Q: The target is a Flavobacterium peptidylprolyl isomerase, or possibly one domain of it: MKKSLLIFVLFLSFSLSANAQTEKKITTKELSIEGKAKQNLESITTVMSINDPAMSEALSQLFYKKHKWLSKKNITVAEKQNIANEIDAKLRATLDYELIQKLIAKDIYKDLIN

The starting design is a 74-residue minibinder: SNEEERELRRRIRTRIKIAILFAKLFLDDIREFVEEQLEEGNISEEEYEEFLAILDAAEDFLDEIGVAVEAMEN

Backbone model:
Amino acid sequence: MKKSLLIFVLFLSFSLSANAQTEKKITTKELSIEGKAKQNLESITTVMSINDPAMSEALSQLFYKKHKWLSKKNITVAEKQNIANEIDAKLRATLDYELIQKLIAKDIYKDLIN
Amino acid sequence: SNEEERELRRRIRTRIKIAILFAKLFLDDIREFVEEQLEEGNISEEEYEEFLAILDAAEDFLDEIGVAVEAMEN
């Protein structure tokens, strides 16, 4: 039985609520991070159109988080690699294998995770 | 048709994967908040570790859901 499904539904509700909570003033640093995240999303669209607005929003948030993490002062090589591993895992869990392979073949995928 | 049914199942799988991604991103936001509270002295190192263990358990559960979603037939 599906206690896991019940917990999943609760997480979905919580996730939707969290996405609706954030309103803040945008700083110059956040505008740069947003721009870099938009570039990552746009590079995917050169390979395949993203027709689902929910997918587009999720990827935008993922890439925003990546660039925010990468903007840490005095970030180390090890920290950059950990970030890349996290982004790689999330992309592979979310995107179809065939799209991942096309992004790799076009030499785009490295820029998505780094 | 069978093709329409496969298309629907694929779309449902995709929406679940998207929801999992949103949840993981939110867990990362919570990790950052908890780390800030430790740095500000608002929680102890012991409390910090307890919060991280809860968040790690939530992440593991999301991964279990992801594995189950991948096991669904197309």

Where do they meet?

A: The binder's first helix lies along a mostly helical target surface, including nonpolar Ala54, Met55, Ala58 and Leu62, plus Trp69, Thr94, and charged Lys65 and Lys90. All structures and binding effects here are computed, not measured.

Q: Take methionine in place of the binder's Arg10, which makes no steady contact, and leucine in place of Lys17, which rests against target Thr94. Can I order this mutant without expecting to lose binding?

A: Yes, predicted binding holds steady, though the start remains the current lead. The pose shifts, Met10 stays clear, and Leu17 grazes target Ala93 and Thr94. Lysine's charge seems dispensable here.

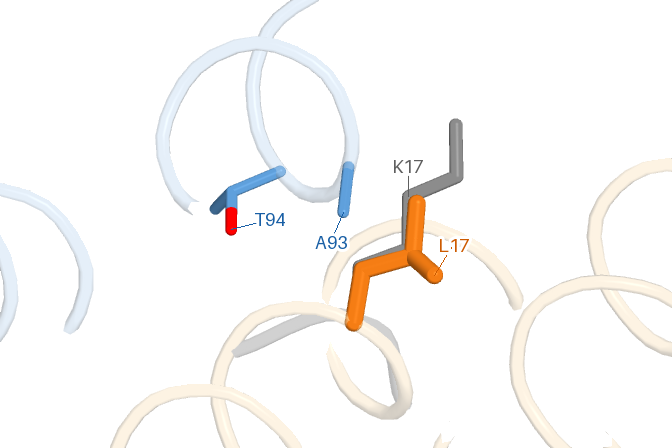
Leucine (orange) in place of Lys17 (gray), near target Ala93 and Thr94 (blue). In every panel, a dashed line is a polar contact in that particular model; the text counts only contacts that most of the models share.

Q: Does valine in place of Ile18, which packs against target Ala54 and Met55, with isoleucine in place of the binder's noncontacting Phe61, improve predicted affinity?

A: No, it comes out poorer. Val18 keeps both partners and Ile61 gains none. The shorter valine may fill its space less well, but either mutation could be responsible.

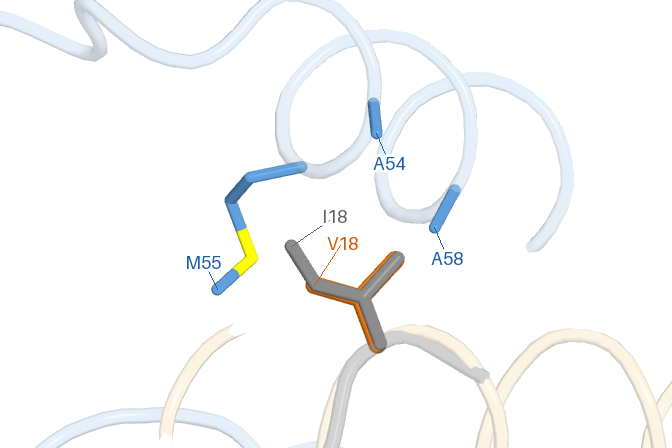
Valine in place of Ile18, near target Ala54, Met55 and Ala58.

Q: Phe26 has no lasting hold on the target. With methionine in its place, is modelled binding tightened or loosened?

A: Tightened, by the look of it, making this the current lead. The pose shifts, but Met26 has no stable partner either, so the contacts don't explain the gain.

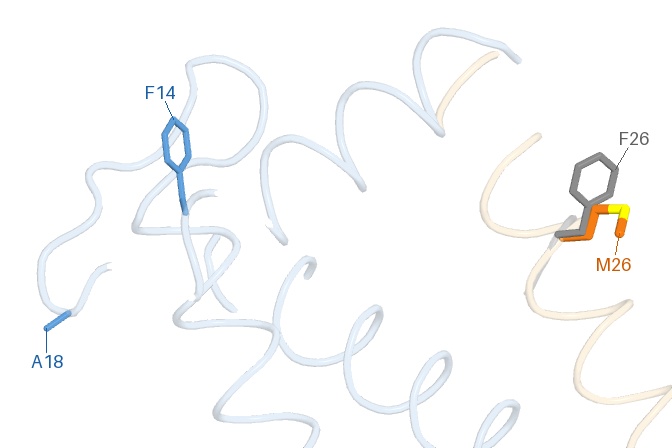
Methionine in place of Phe26, with target Phe14 and Ala18.

Q: Say we engineered proline in place of Glu70, which brushes target Ala93. Gain, loss, or no real change?

A: A predicted loss. Pro70 is out of contact, and binder Glu32 loses its salt bridge to target Lys65. Proline cannot donate a backbone hydrogen bond and may distort the second helix.

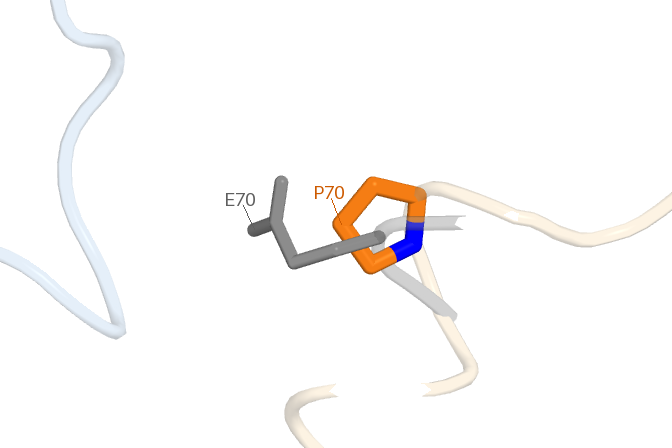
Proline in place of Glu70, with no target residue nearby.

Q: Phe22 lies against target Glu57, Ala58 and Gln61, while Glu32 pairs with target Lys65 and hydrogen-bonds to Trp69. How do asparagine in place of Phe22 and aspartate in place of Glu32 change affinity?

A: They probably leave it unchanged, so neither is kept. In a shifted pose, Asp32 preserves both interactions and Asn22 only skims target Ala58. The aromatic ring appears unnecessary.

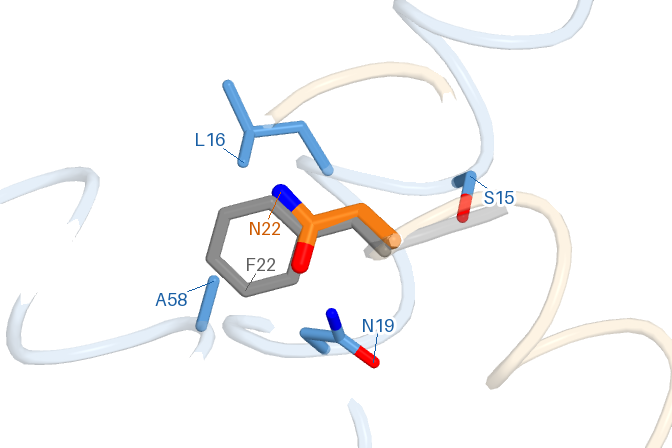
Asparagine in place of Phe22, with target Ser15, Leu16, Asn19 and Ala58.

Q: Lys17 leans on target Thr94, and Leu21 on Ala58, Lys90 and Thr94. Can I safely order glutamate in place of Lys17 with isoleucine in place of Leu21?

A: No, predicted binding drops sharply, and no reliable pose emerges. Isoleucine branches near the backbone and may fit badly, or glutamate may repel target Asp96. This mutant can't separate those explanations.

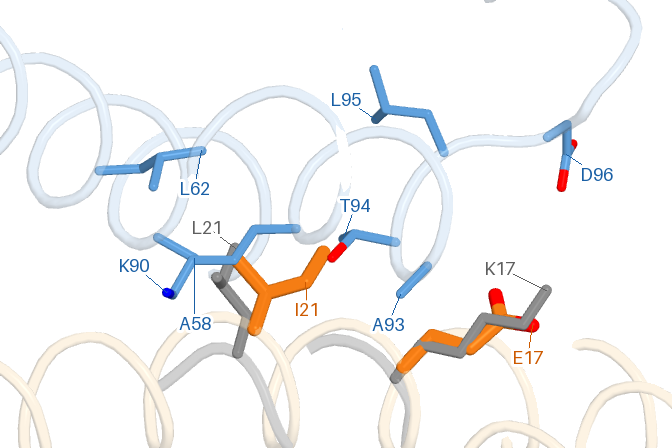
Glutamate in place of Lys17 and isoleucine in place of Leu21, overlaid on the earlier pose near target Ala58, Lys90, Thr94 and Asp96.

Q: Does serine in place of Ile18, the partner of target Ala54 and Met55, beat the current lead's affinity?

A: No, computed affinity is poorer. Ser18 still touches both, but binder Lys24 leaves target Lys90, and new contacts, including a salt bridge from binder Lys17 to target Asp96, don't compensate. Like valine, serine suggests this nonpolar patch prefers more hydrophobic bulk.

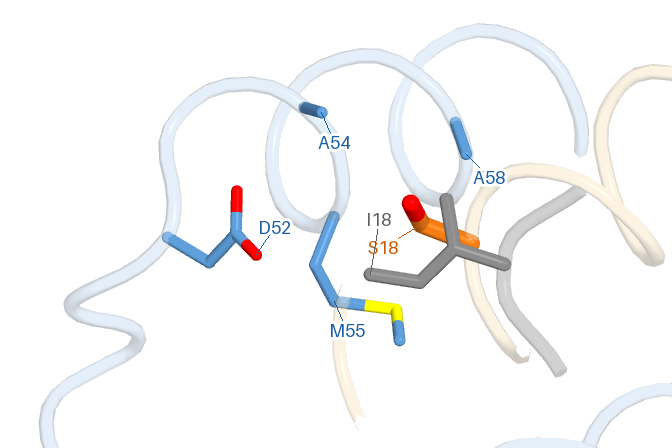
Serine in place of Ile18, near target Asp52, Ala54, Met55 and Ala58.

Q: With phenylalanine in place of Asp63, which doesn't engage the target, is binding tightened or loosened?

A: Loosened, in the prediction. The pose moves and Phe63 finds no partner, leaving the cause unclear.

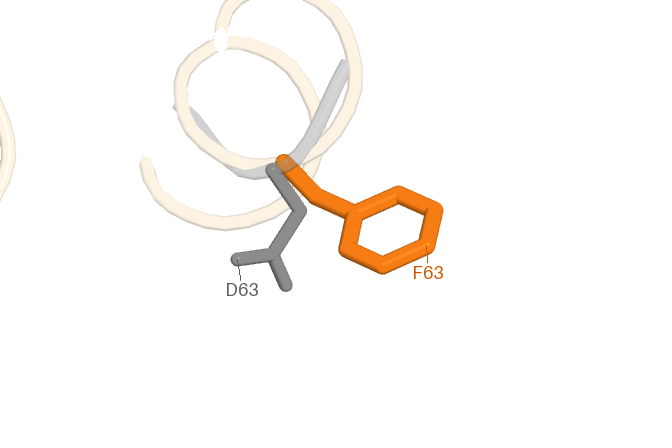
Phenylalanine in place of Asp63, with no target residue nearby.

Q: Say we put glutamate in place of the binder's noncontacting Leu8, and asparagine in place of Phe22, which meets target Glu57, Ala58 and Gln61. Gain, loss, or neither?

A: A predicted gain, and both mutations join Met26 in the current lead. The pose shifts, Glu8 makes no steady contact, and Asn22 lightly touches target Ala58 and Gln61. Asparagine brought no gain alongside Asp32, so Glu8 may matter, but neither appears alone.

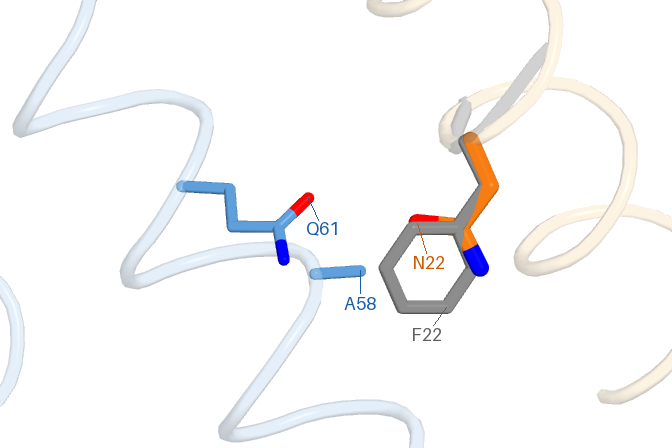
Asparagine in place of Phe22, beside target Ala58 and Gln61.

Q: Lys24 packs against target Lys90. How does methionine in its place change affinity?

A: It probably lowers it greatly. Met24 still meets target Lys90, so the contacts offer no explanation. Something about lysine beyond that packing seems to matter.

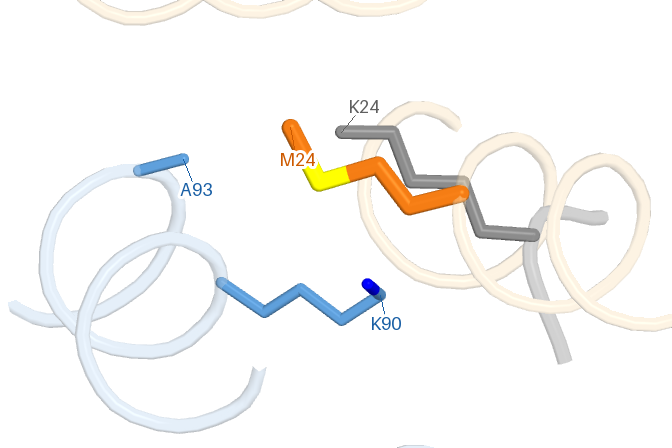
Methionine in place of Lys24, near target Lys90 and Ala93.

Q: Neither Arg15 nor Glu73 holds the target steadily in the current lead. Can I order lysine in place of Arg15 and alanine in place of Glu73 without losing binding?

A: Yes, it is expected to hold steady, so the current lead stands. Lys15 just reaches target Asp52, Ala73 stays clear, and binder Leu25 loses target Lys90. Both mutated positions look peripheral.

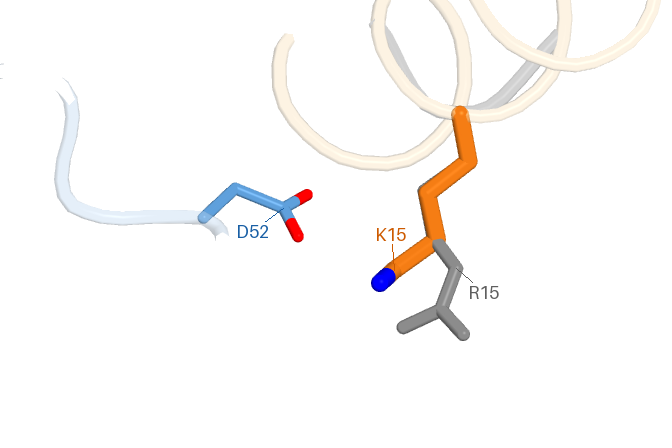
Lysine in place of Arg15, near target Asp52.

Q: Do lysine in place of Glu35 and arginine in place of Glu45, both noncontacting, give better affinity?

A: No, predicted affinity is about equal, and neither is kept. The pose shifts, but both stay off the target, which may be why reversing their charges matters little.

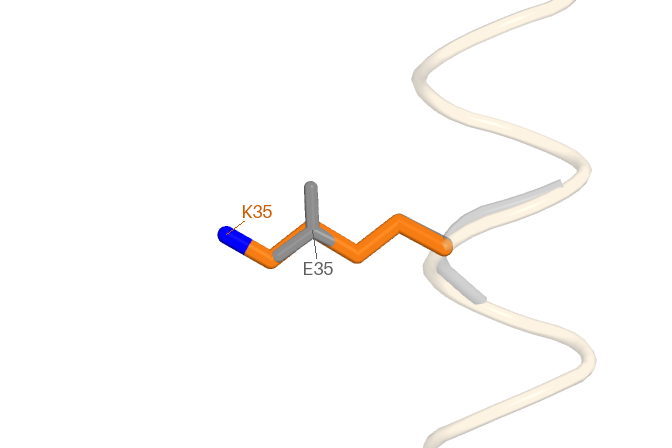
Lysine in place of Glu35, with no target residue nearby.

Q: Thr14 grazes target Met55, and Asp29 forms a salt bridge with target Lys65. With leucine in place of Thr14 and arginine in place of Asp29, is binding tightened or loosened?

A: Greatly loosened, as modelled. Leu14 packs against target Met55, while Arg29 meets target Phe14 and hydrogen-bonds to Gln61. Binder Asp28 picks up target Lys65 but leaves Trp69. Turning an acid positive beside that lysine is the likelier cause, though leucine may contribute.

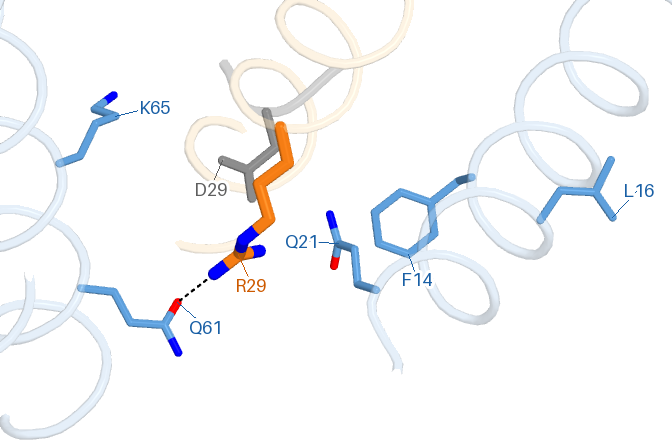
Arginine in place of Asp29, with target Phe14, Gln61 and Lys65.

Q: Say we engineered alanine in place of Glu40, which has no target partner. Gain, loss, or no real change?

A: No real predicted change, so it isn't adopted. The pose moves, but Ala40 has no partner either, suggesting little was at stake.

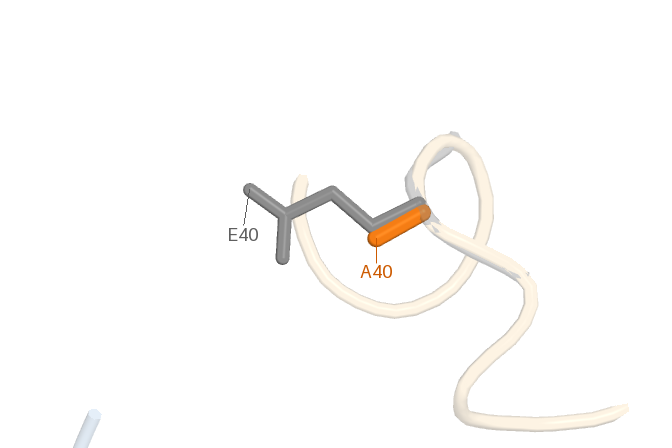
Alanine in place of Glu40, with no target residue nearby.

Q: How does glutamate in place of Ala71, also out of contact, change affinity?

A: It probably leaves it unchanged, and the current lead stays. Glu71 presumably sits too far from the target for its charge to count.

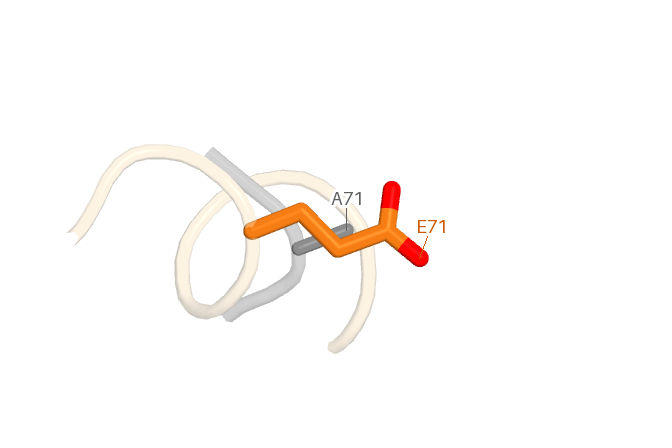
Glutamate in place of Ala71, with no target residue nearby.

Q: Lys17 rests on target Thr94, and Phe51 on target Phe8. Can I order valine in place of Lys17 and methionine in place of Phe51 without worry?

A: No, binding likely drops. In a shifted pose, Val17 meets target Glu79 and Asn82 instead, Met51 loses target Phe8, and binder Leu25 leaves target Lys90. Since leucine is tolerated at 17, valine's shape or the missing aromatic contact seems a better explanation than lost charge.

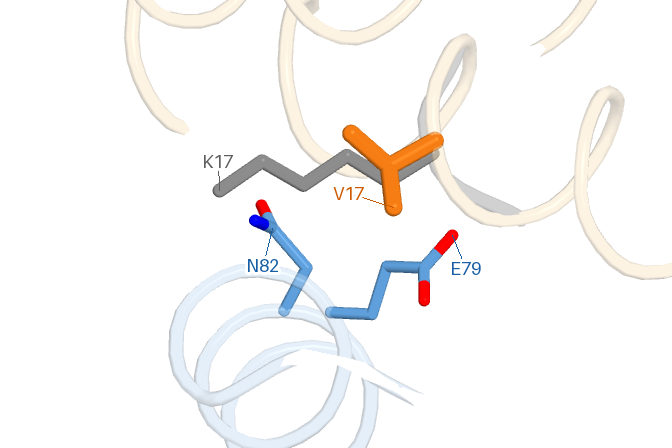
Valine in place of Lys17, near target Glu79 and Asn82.

Q: Leu25 nestles among target Gln61, Leu62, Lys65 and Lys90, and Phe33 brushes target Leu16. Do asparagine in place of Leu25 and tyrosine in place of Phe33 improve affinity?

A: No, predicted affinity is poorer. Asn25 only skims target Gln61 and Lys65, and Tyr33 loses contact. Polar asparagine probably suits target Leu62 and the lysines' hydrocarbon stems poorly, though tyrosine may share the blame.

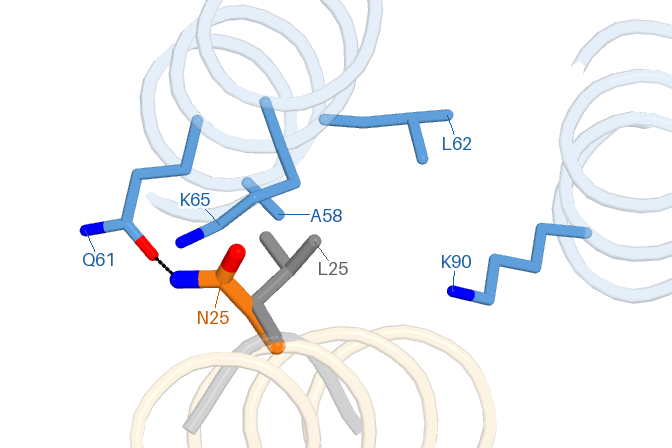
Asparagine in place of Leu25, among target Gln61, Leu62, Lys65 and Lys90.

Q: Which design is best overall?

A: The one carrying Glu8, Asn22 and Met26. It has a confidently modelled interface and is predicted to bind far better than the start: SNEEEREERRRIRTRIKIAILNAKLMLDDIREFVEEQLEEGNISEEEYEEFLAILDAAEDFLDEIGVAVEAMEN

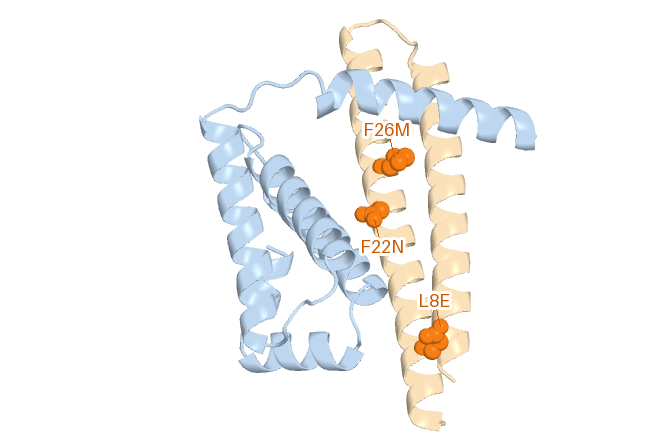
The final complex, with the target pale blue, the binder pale orange and the changed side chains as orange spheres.

Q: What does this target want from a binder?

A: The predictions favor a hydrophobic stripe on the binder's first helix: Ile18 against target Ala54 and Met55, Leu21 against Ala58, Lys90 and Thr94, and Leu25 against Gln61, Leu62 and both lysines. Beyond it they favor acids, with binder Asp28 pairing with target Lys90, Asp29 with Lys65, and glutamate or aspartate at 32 hydrogen-bonding to Trp69.

They also favor keeping binder Lys24, lysine or leucine at 17, and perhaps Phe51 against target Phe8. Glu8, Asn22 and Met26 are worth retaining despite little direct contact.

The clearest things to avoid in the binder are serine at 18, methionine at 24, phenylalanine at 63 and proline at 70. Glutamate or valine at 17, valine at 18, isoleucine at 21, asparagine at 25 and arginine at 29 also look risky, though each appears only alongside another mutation.